The target was a YcfA family protein from Bacteria candidate phyla.

Target sequence: MPKIPTLKSREVEHILERAGFVFIRQKGSHRMYIQGMRAVVLPWHTKDLRKGTLSNIIARSGLSVEEFLNLR

Starting minibinder sequence: GEKEMERELAEEIEFSVDVLKDDKDPNYDIAMKFLVAKMKQYPKKITKKFLKKYFGDNAAFDILMNKLDNNGYDLDEEEEE

The predicted pose of the binder on its target:
Amino acid sequence: MPKIPTLKSREVEHILERAGFVFIRQKGSHRMYIQGMRAVVLPWHTKDLRKGTLSNIIARSGLSVEEFLNLR
Amino acid sequence: GEKEMERELAEEIEFSVDVLKDDKDPNYDIAMKFLVAKMKQYPKKITKKFLKKYFGDNAAFDILMNKLDNNGYDLDEEEEE
């Protein structure tokens, strides 16, 4: 399994959009994206995302770590 | 686990409700399809009582219930336990 790099919210949004996720709604400091029956909730700020948060986002996207990173 | 899944589901439903409160929202259809898919995946968890918790007992909830019924999606009144 490739190591998960440090990413920011805008970088993750870009990846999700390339994967076919659509921005649905921002609620407070979080944005939700949907692709079919999958949803990802992304903390929206300028700091690096915590590794646990990023790992959860990748898992919820349905992509492997490799697939996710290839969409950067 | 089941506790993490329940939290994630509640979060997803909460966001979806914000969209589904306005049937003119440009994301209404996507949110509706997502909700229907979740209803099929978790029919015992996503009940009328569960949805009413996030929508409230109001016209928006009635509109949602009518749309689900018109598309042949039946909901249990409450969780069986």
């Amino acid at each position: 399994m490739p190591k998960i790099p440090t990413l920011k919210s805008r970088e993750v949004e870009h990846i999700l959009e390339r994967a076919g996720f659509v921005f649905i709604r921002q609620k407070g400091s979080h944005r939700m994206y949907i692709q079919g029956m999958r949803a990802v909730v992304l903390p929206w700020h300028t700091k690096d995302l915590r590794k646990g948060t990023l790992s959860n986002i990748i898992a919820r996207s349905g992509l492997s770590v490799e697939e996710f990173l290839n969409l950067r | 686990g089941e506790k993490e899944m329940e939290r994630e589901l509640a979060e997803e439903i909460e966001f979806s409700v914000d969209v589904l409160k306005d049937d003119k929202d440009p994301n209404y259809d996507i949110a509706m399809k997502f909700l229907v898919a979740k209803m099929k995946q978790y029919p015992k968890k996503i009940t009328k009582k569960f949805l009413k918790k996030y929508f409230g007992d109001n016209a928006a909830f009635d509109i949602l219930m009518n749309k689900l019924d018109n598309n042949g999606y039946d909901l249990d009144e409450e969780e069986e336990e």

All structures and outcomes were computed rather than measured, with each effect judged by comparing predicted interfaces.

The first variant put tryptophan in place of the binder's Phe34, which lay against target Ile34, Met37, Arg38 and Ala39 from helix 2, and arginine in place of Asp69, which had no lasting target contact. Predicted binding was essentially unchanged, and the starting design remained the running best. The indole reached target Met32 and hydrogen-bonded to the Met37 backbone, but binder Glu11 lost its salt bridge to target Arg60, perhaps offsetting the gain.

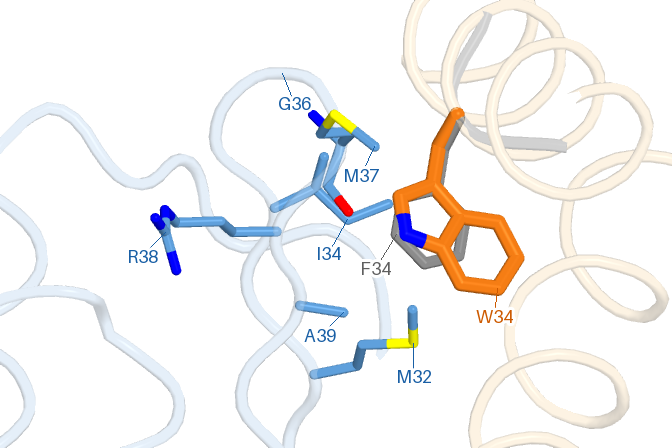
Tryptophan in place of Phe34 near target Met32, Ile34 and Met37, with the old side chain gray, the new one orange and target residues blue. Each close-up shows one of several predicted models, with close polar atoms joined by dashes; the text counts only contacts that most of the models share.

Next, helix 1 received arginine in place of Glu14, which grazed target Lys27, and leucine in place of Phe15, which nestled among target Arg25, Lys27, His30, Met32 and Val41. The calculation strongly disfavored the pair and could not place the binder reliably. Arginine may have repelled the target's lysine, while leucine may have fitted the site poorly.

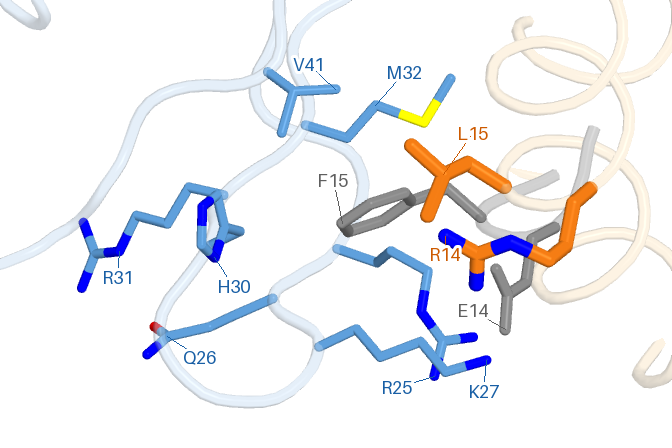
Leucine in place of Phe15 and arginine in place of Glu14, near target Arg25, Lys27 and Met32.

Isoleucine in place of that same Phe15 came with valine in place of Leu64, off the interface in helix 4. This variant was neither favored nor disfavored, and was not kept. Ile15 touched only target Arg25, Lys27 and Met32, but binder Glu11 gained a hydrogen bond to target His30 and binder Glu14 a salt bridge to target Lys27. An aromatic ring thus appeared dispensable.

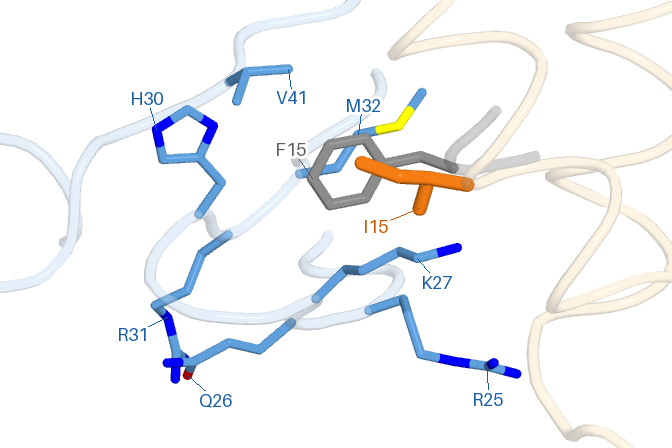
Isoleucine in place of Phe15, beside target Arg25, Lys27, His30 and Met32.

The fourth variant had isoleucine in place of Glu11, which touched target Val41 and paired with Arg60, and glutamine in place of Phe15. It was predicted to diminish binding greatly, and no dependable arrangement emerged. A polar amide probably suited the greasy surface of target Met32 and Val41 poorly, though the lost charge could also have mattered.

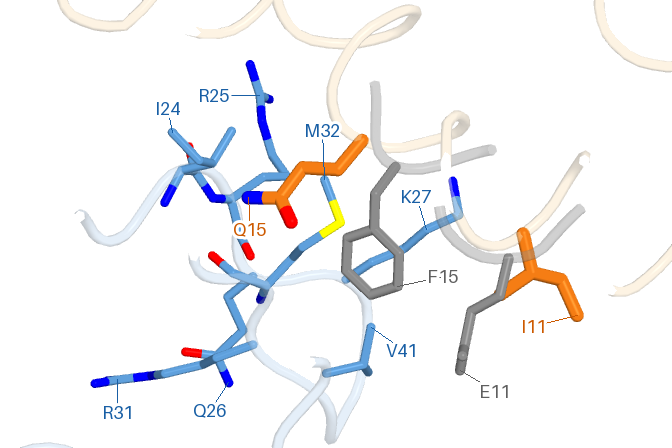
Glutamine in place of Phe15 and isoleucine in place of Glu11, overlaid on the earlier pose near target Lys27, Met32 and Val41.

Two acids then became amides: glutamine in place of Glu11, and asparagine in place of Asp18, which leaned on target Arg25 and formed a salt bridge with Lys27. The calculation heavily disfavored this, leaving the binder's position uncertain. Since the side chains hardly changed shape, the likely cause was lost negative charge opposite a basic surface.

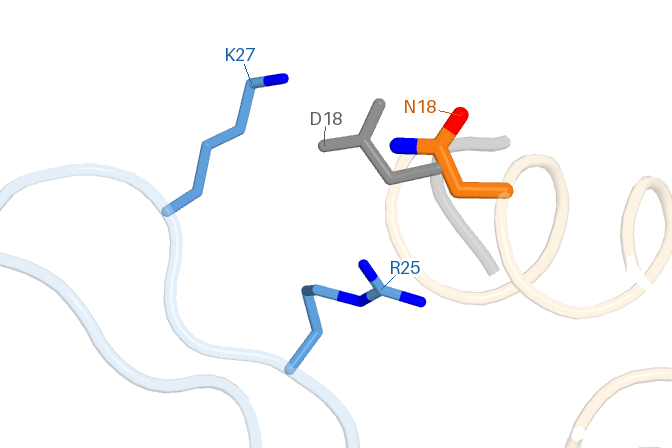
Asparagine in place of Asp18, superimposed on the earlier pose beside target Arg25 and Lys27.

Aspartate in place of Glu11 was paired with isoleucine in place of Ala37, a helix 2 neighbor of target Met37. Together they were predicted to diminish binding. Ile37 still met that methionine, but Asp11 held neither target Val41 nor Arg60, suggesting that the shorter acid lacked reach. Added bulk at position 37 may have contributed.

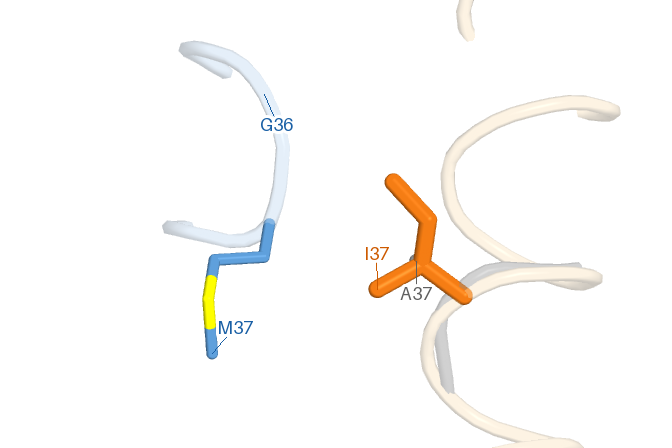
Isoleucine in place of Ala37, next to target Gly36 and Met37.

Leucine in place of Phe15 returned, now with proline in place of Val19, which rested against target Ile24 and Arg25. The variant was sharply disfavored by the calculation, and its contacts could not be trusted. Proline lacks a backbone amide hydrogen and may have disturbed helix 1, although leucine could have shared the blame.

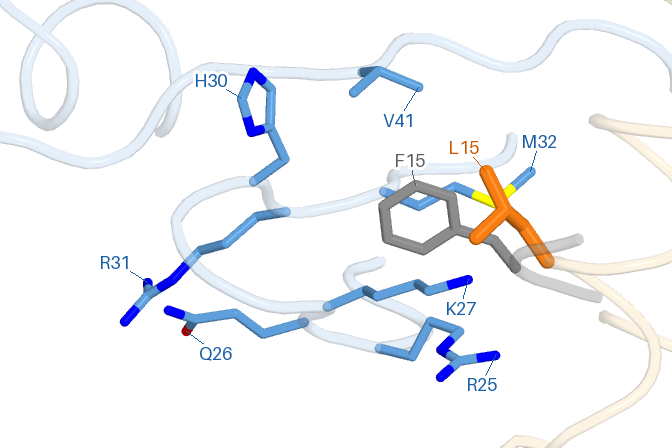
Leucine in place of Phe15, among target Arg25, Lys27, Met32 and Val41.

Another variant combined serine in place of Phe15 with phenylalanine in place of Asn27, a loop residue hydrogen-bonded to the backbone of target Ile24. Predicted binding diminished steeply, with no clear docking. Serine offered little nonpolar surface and phenylalanine's side chain could not form that hydrogen bond, so two anchors plausibly went at once.

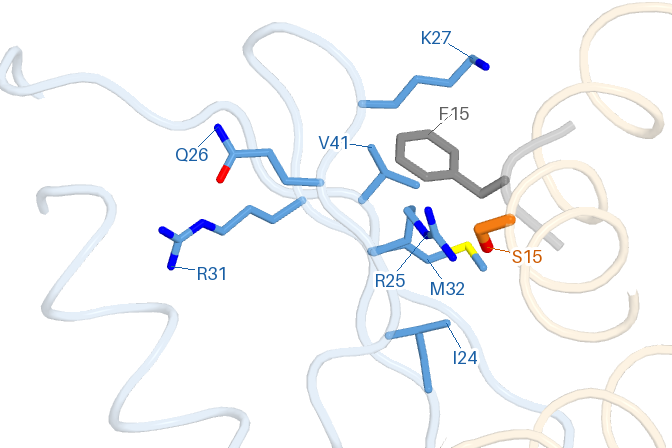
Serine in place of Phe15, laid onto the earlier pose near target Arg25, Lys27 and Met32.

Arginine then went in place of both Glu8, which hydrogen-bonded to target Asn56 and touched Arg60, and Glu12, which met target Ala39 and formed a salt bridge with Arg60. The calculation disfavored this by a wide margin and found no convincing complex. Both new positive charges probably repelled the target's arginine.

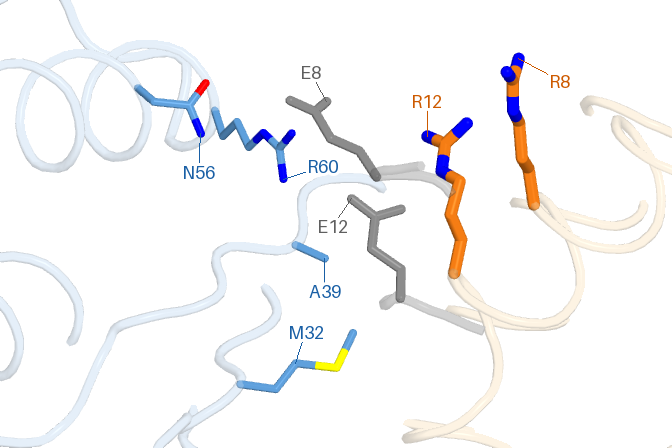
Arginine in place of both Glu8 and Glu12, near target Ala39, Asn56 and Arg60.

Arginine in place of Glu8 was also tried with arginine in place of Asp18, the partner of target Lys27. These too were predicted to diminish binding severely. The binder had no settled position, consistent with repulsion from target Arg25, Lys27 and Arg60.

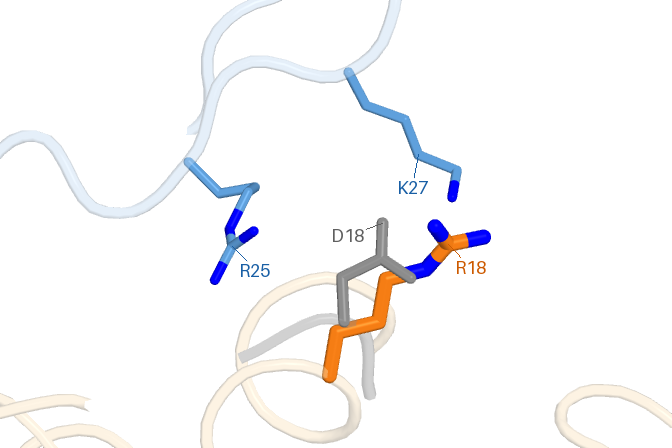
Arginine in place of Asp18, overlaid on the earlier pose by target Arg25 and Lys27.

The eleventh variant put isoleucine in place of Glu4, which brushed target Asn56, aspartate in place of Glu12, and leucine in place of both Phe34 and Ile30, the latter touching target Val22, Ile24 and Ile34. The set was strongly disfavored by the calculation. Ile4 made no lasting contact, and Asp12 kept its salt bridge but left target Ala39. Leu30 lost target Ile34, and Leu34 lost target Arg38. Several small packing losses may have added up.

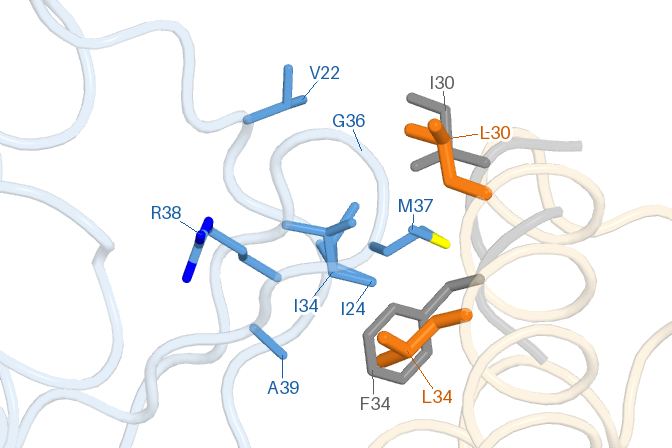
Leucine in place of both Ile30 and Phe34, facing target Val22, Ile24, Ile34 and Met37.

Next came tyrosine in place of Phe15, serine in place of Asp18, threonine in place of Val19 and valine in place of Ile30, all positions that contacted the target's strands. A large drop in binding was predicted, without a reliable structure. Burying hydroxyl groups and removing an acid could each have been costly.

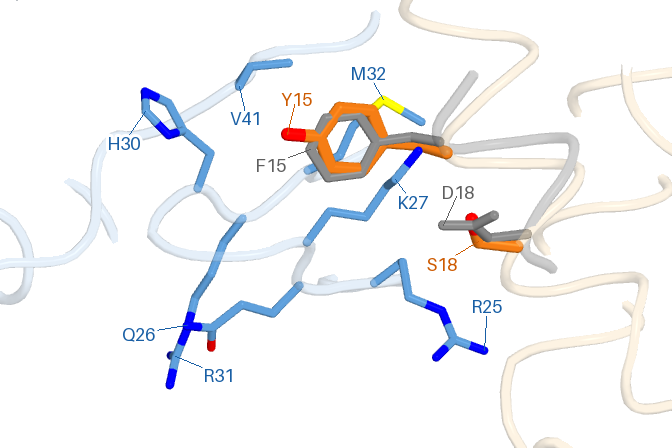
Tyrosine in place of Phe15 and serine in place of Asp18, near target Arg25, Lys27 and Met32.

Still built on the starting design, a further variant carried glutamine in place of Glu8, isoleucine in place of Phe15, valine in place of Ala31 and alanine in place of Val36. The last two positions, in helix 2, had made no consistent target contact. The calculation favored this combination, and it became the running best. Val31 reached target Ile24, Gln8 stayed against target Arg60, and binder Asn27 gained a hydrogen bond to the backbone of target Phe23. Binder Glu11 traded target Val41 and Arg60 for His30, and binder Glu14 again paired with target Lys27. As Ile15 had earlier appeared in a neutral variant, the new packing by Val31 was a plausible, though unisolated, contributor.

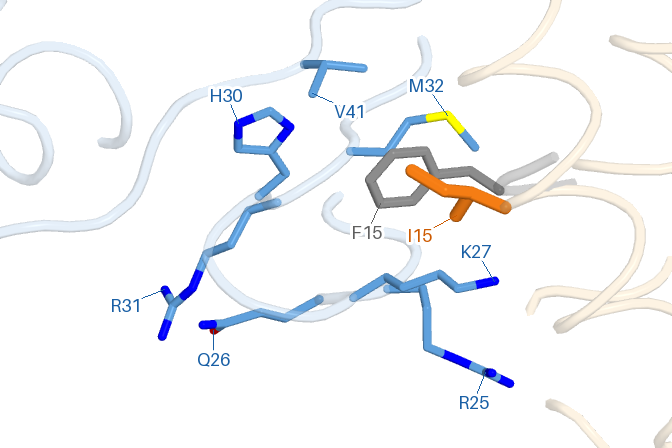
Isoleucine in place of Phe15, with target Arg25, Lys27, His30 and Met32.

On this background, tryptophan went in place of Glu12, which touched target Met32 and Ala39 and paired with Arg60, and alanine in place of Ile15, which lay against target Arg25, Lys27 and Met32. Modelled binding diminished greatly, and the binder's placement became doubtful. The variant probably sacrificed a salt bridge while leaving a hollow at position 15.

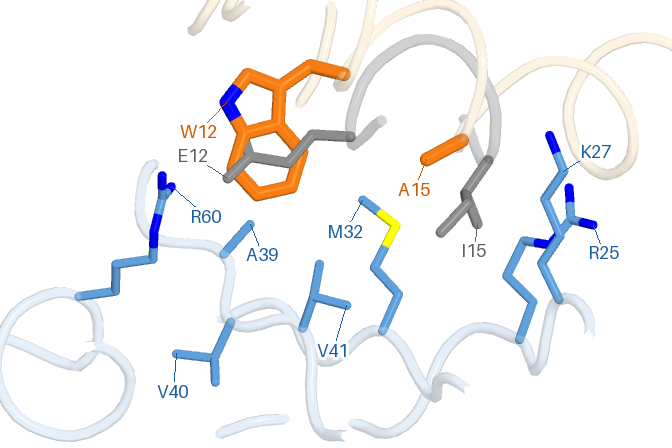
Tryptophan in place of Glu12 and alanine in place of Ile15, near target Lys27, Met32, Ala39 and Arg60.

Arginine was then put in place of both Glu11, now hydrogen-bonded to target His30, and Glu12. The calculation heavily disfavored the variant and gave no trustworthy interface. As with the earlier charge reversals, repulsion near target Arg60 was a likely cause.

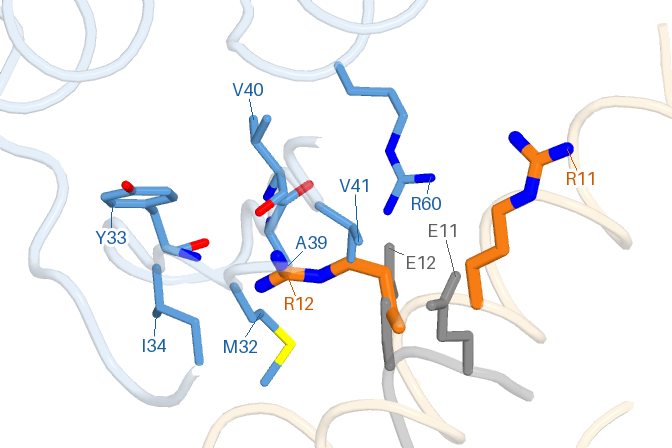
Arginine in place of both Glu11 and Glu12, superimposed on the earlier pose near target Met32, Val41 and Arg60.

The following variant had proline in place of Glu11, tyrosine in place of Val19, which touched target Arg25, and aspartate in place of Phe34 with valine in place of Ala37, both beside target Met37. It was predicted to diminish binding drastically, and no well-defined complex formed. A proline within helix 1 and a charge facing a hydrophobic patch were both reasonable suspects.

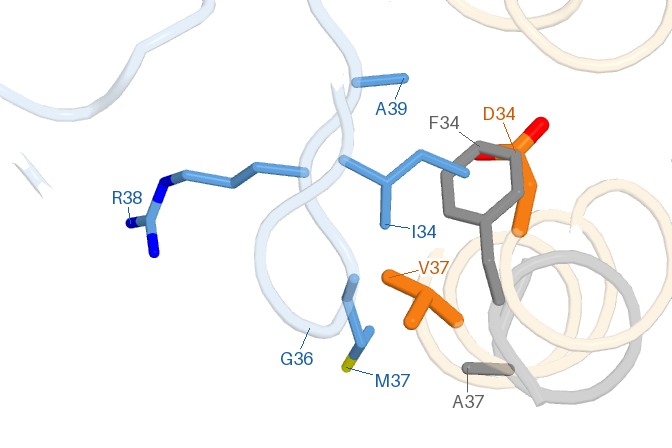
Aspartate in place of Phe34 and valine in place of Ala37, laid onto the earlier pose by target Ile34, Met37 and Ala39.

Tryptophan in place of Phe34, which still covered target Ile34, Met37, Arg38 and Ala39, was tried again, with arginine in place of Met5, which had no regular target partner. The pair was predicted to boost binding and joined the running best. Trp34 again exchanged target Arg38 for Met32 and hydrogen-bonded to the Met37 backbone, while binder Ile30 regained target Val22. Arg5 made no lasting contact, so the indole, with its broad face and hydrogen-bond donor, seemed the likelier contributor. Its earlier neutral showing suggested that any benefit depended on the accompanying residues.

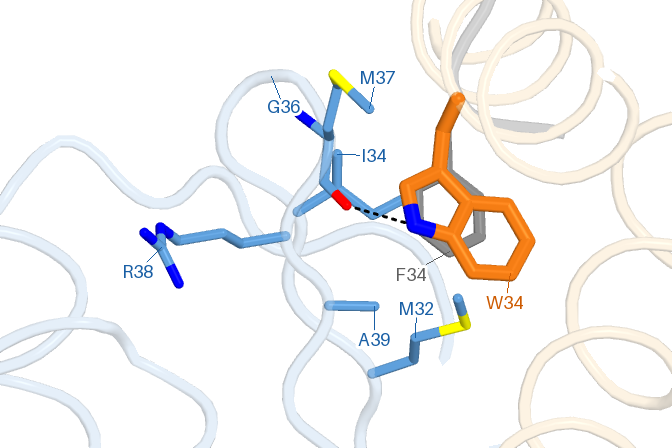
Tryptophan in place of Phe34, against target Met32, Ile34, Met37 and Ala39.

Glutamine in place of Lys38, which hydrogen-bonded to the backbone of target Met37, was combined with valine in place of the noncontacting Leu64. The calculation favored the variant, and both substitutions were kept. Gln38 preserved the hydrogen bond, Val64 stayed off the interface, and binder Asp18 gained a backbone hydrogen bond to target Arg25. Shedding a positive charge may have helped, yet binder Arg5 now sat near the like-charged target Arg60, so the contacts did not fully explain the gain.

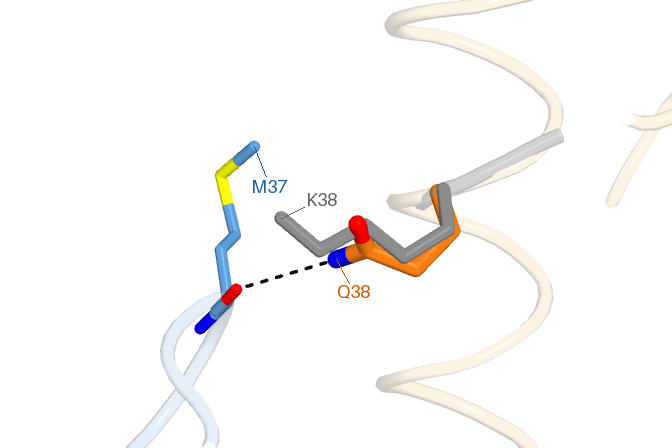
Glutamine in place of Lys38, beside target Met37.

This variant was the best overall, and the calculation favored it greatly over the start. It carried Arg5, Gln8, Ile15, Val31, Trp34, Ala36, Gln38 and Val64.

Final sequence: GEKERERQLAEEIEISVDVLKDDKDPNYDIVMKWLAAQMKQYPKKITKKFLKKYFGDNAAFDIVMNKLDNNGYDLDEEEEE

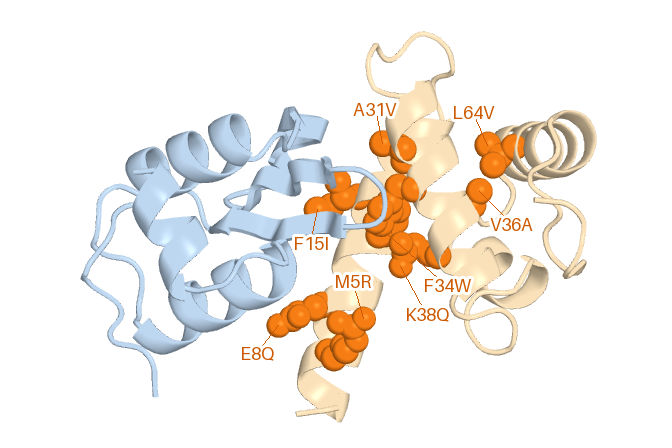
The final complex, with the target pale blue, the binder pale orange and side chains that differ from the start as orange spheres.

The predictions favored a binder with an acidic helix 1: Glu12 opposite target Arg60, Glu14 and Asp18 around target Lys27, and Glu11 reaching target His30. Position 8 accepted glutamate or glutamine near target Asn56, while position 15 did best with a substantial hydrophobe, isoleucine or phenylalanine, against target Met32. In the binder's loop, Asp25 paired with target Arg25, and Asn27 hydrogen-bonded to the target's backbone. On helix 2, the favored design set nonpolar Ile30, Val31, Trp34 and Ala37 over target Val22, Ile24, Ile34 and Met37, with Trp34 and Gln38 bonding to that methionine's backbone.

The calculation disfavored variants that swapped helix 1 acids for arginine, shortened Glu11 or Glu12, removed the charge of Asp18 or put proline in that helix. The same held for leucine, small or polar residues at position 15, and leucine or aspartate at position 34. Because substitutions always came in groups, these preferences remained inferences from combined predictions.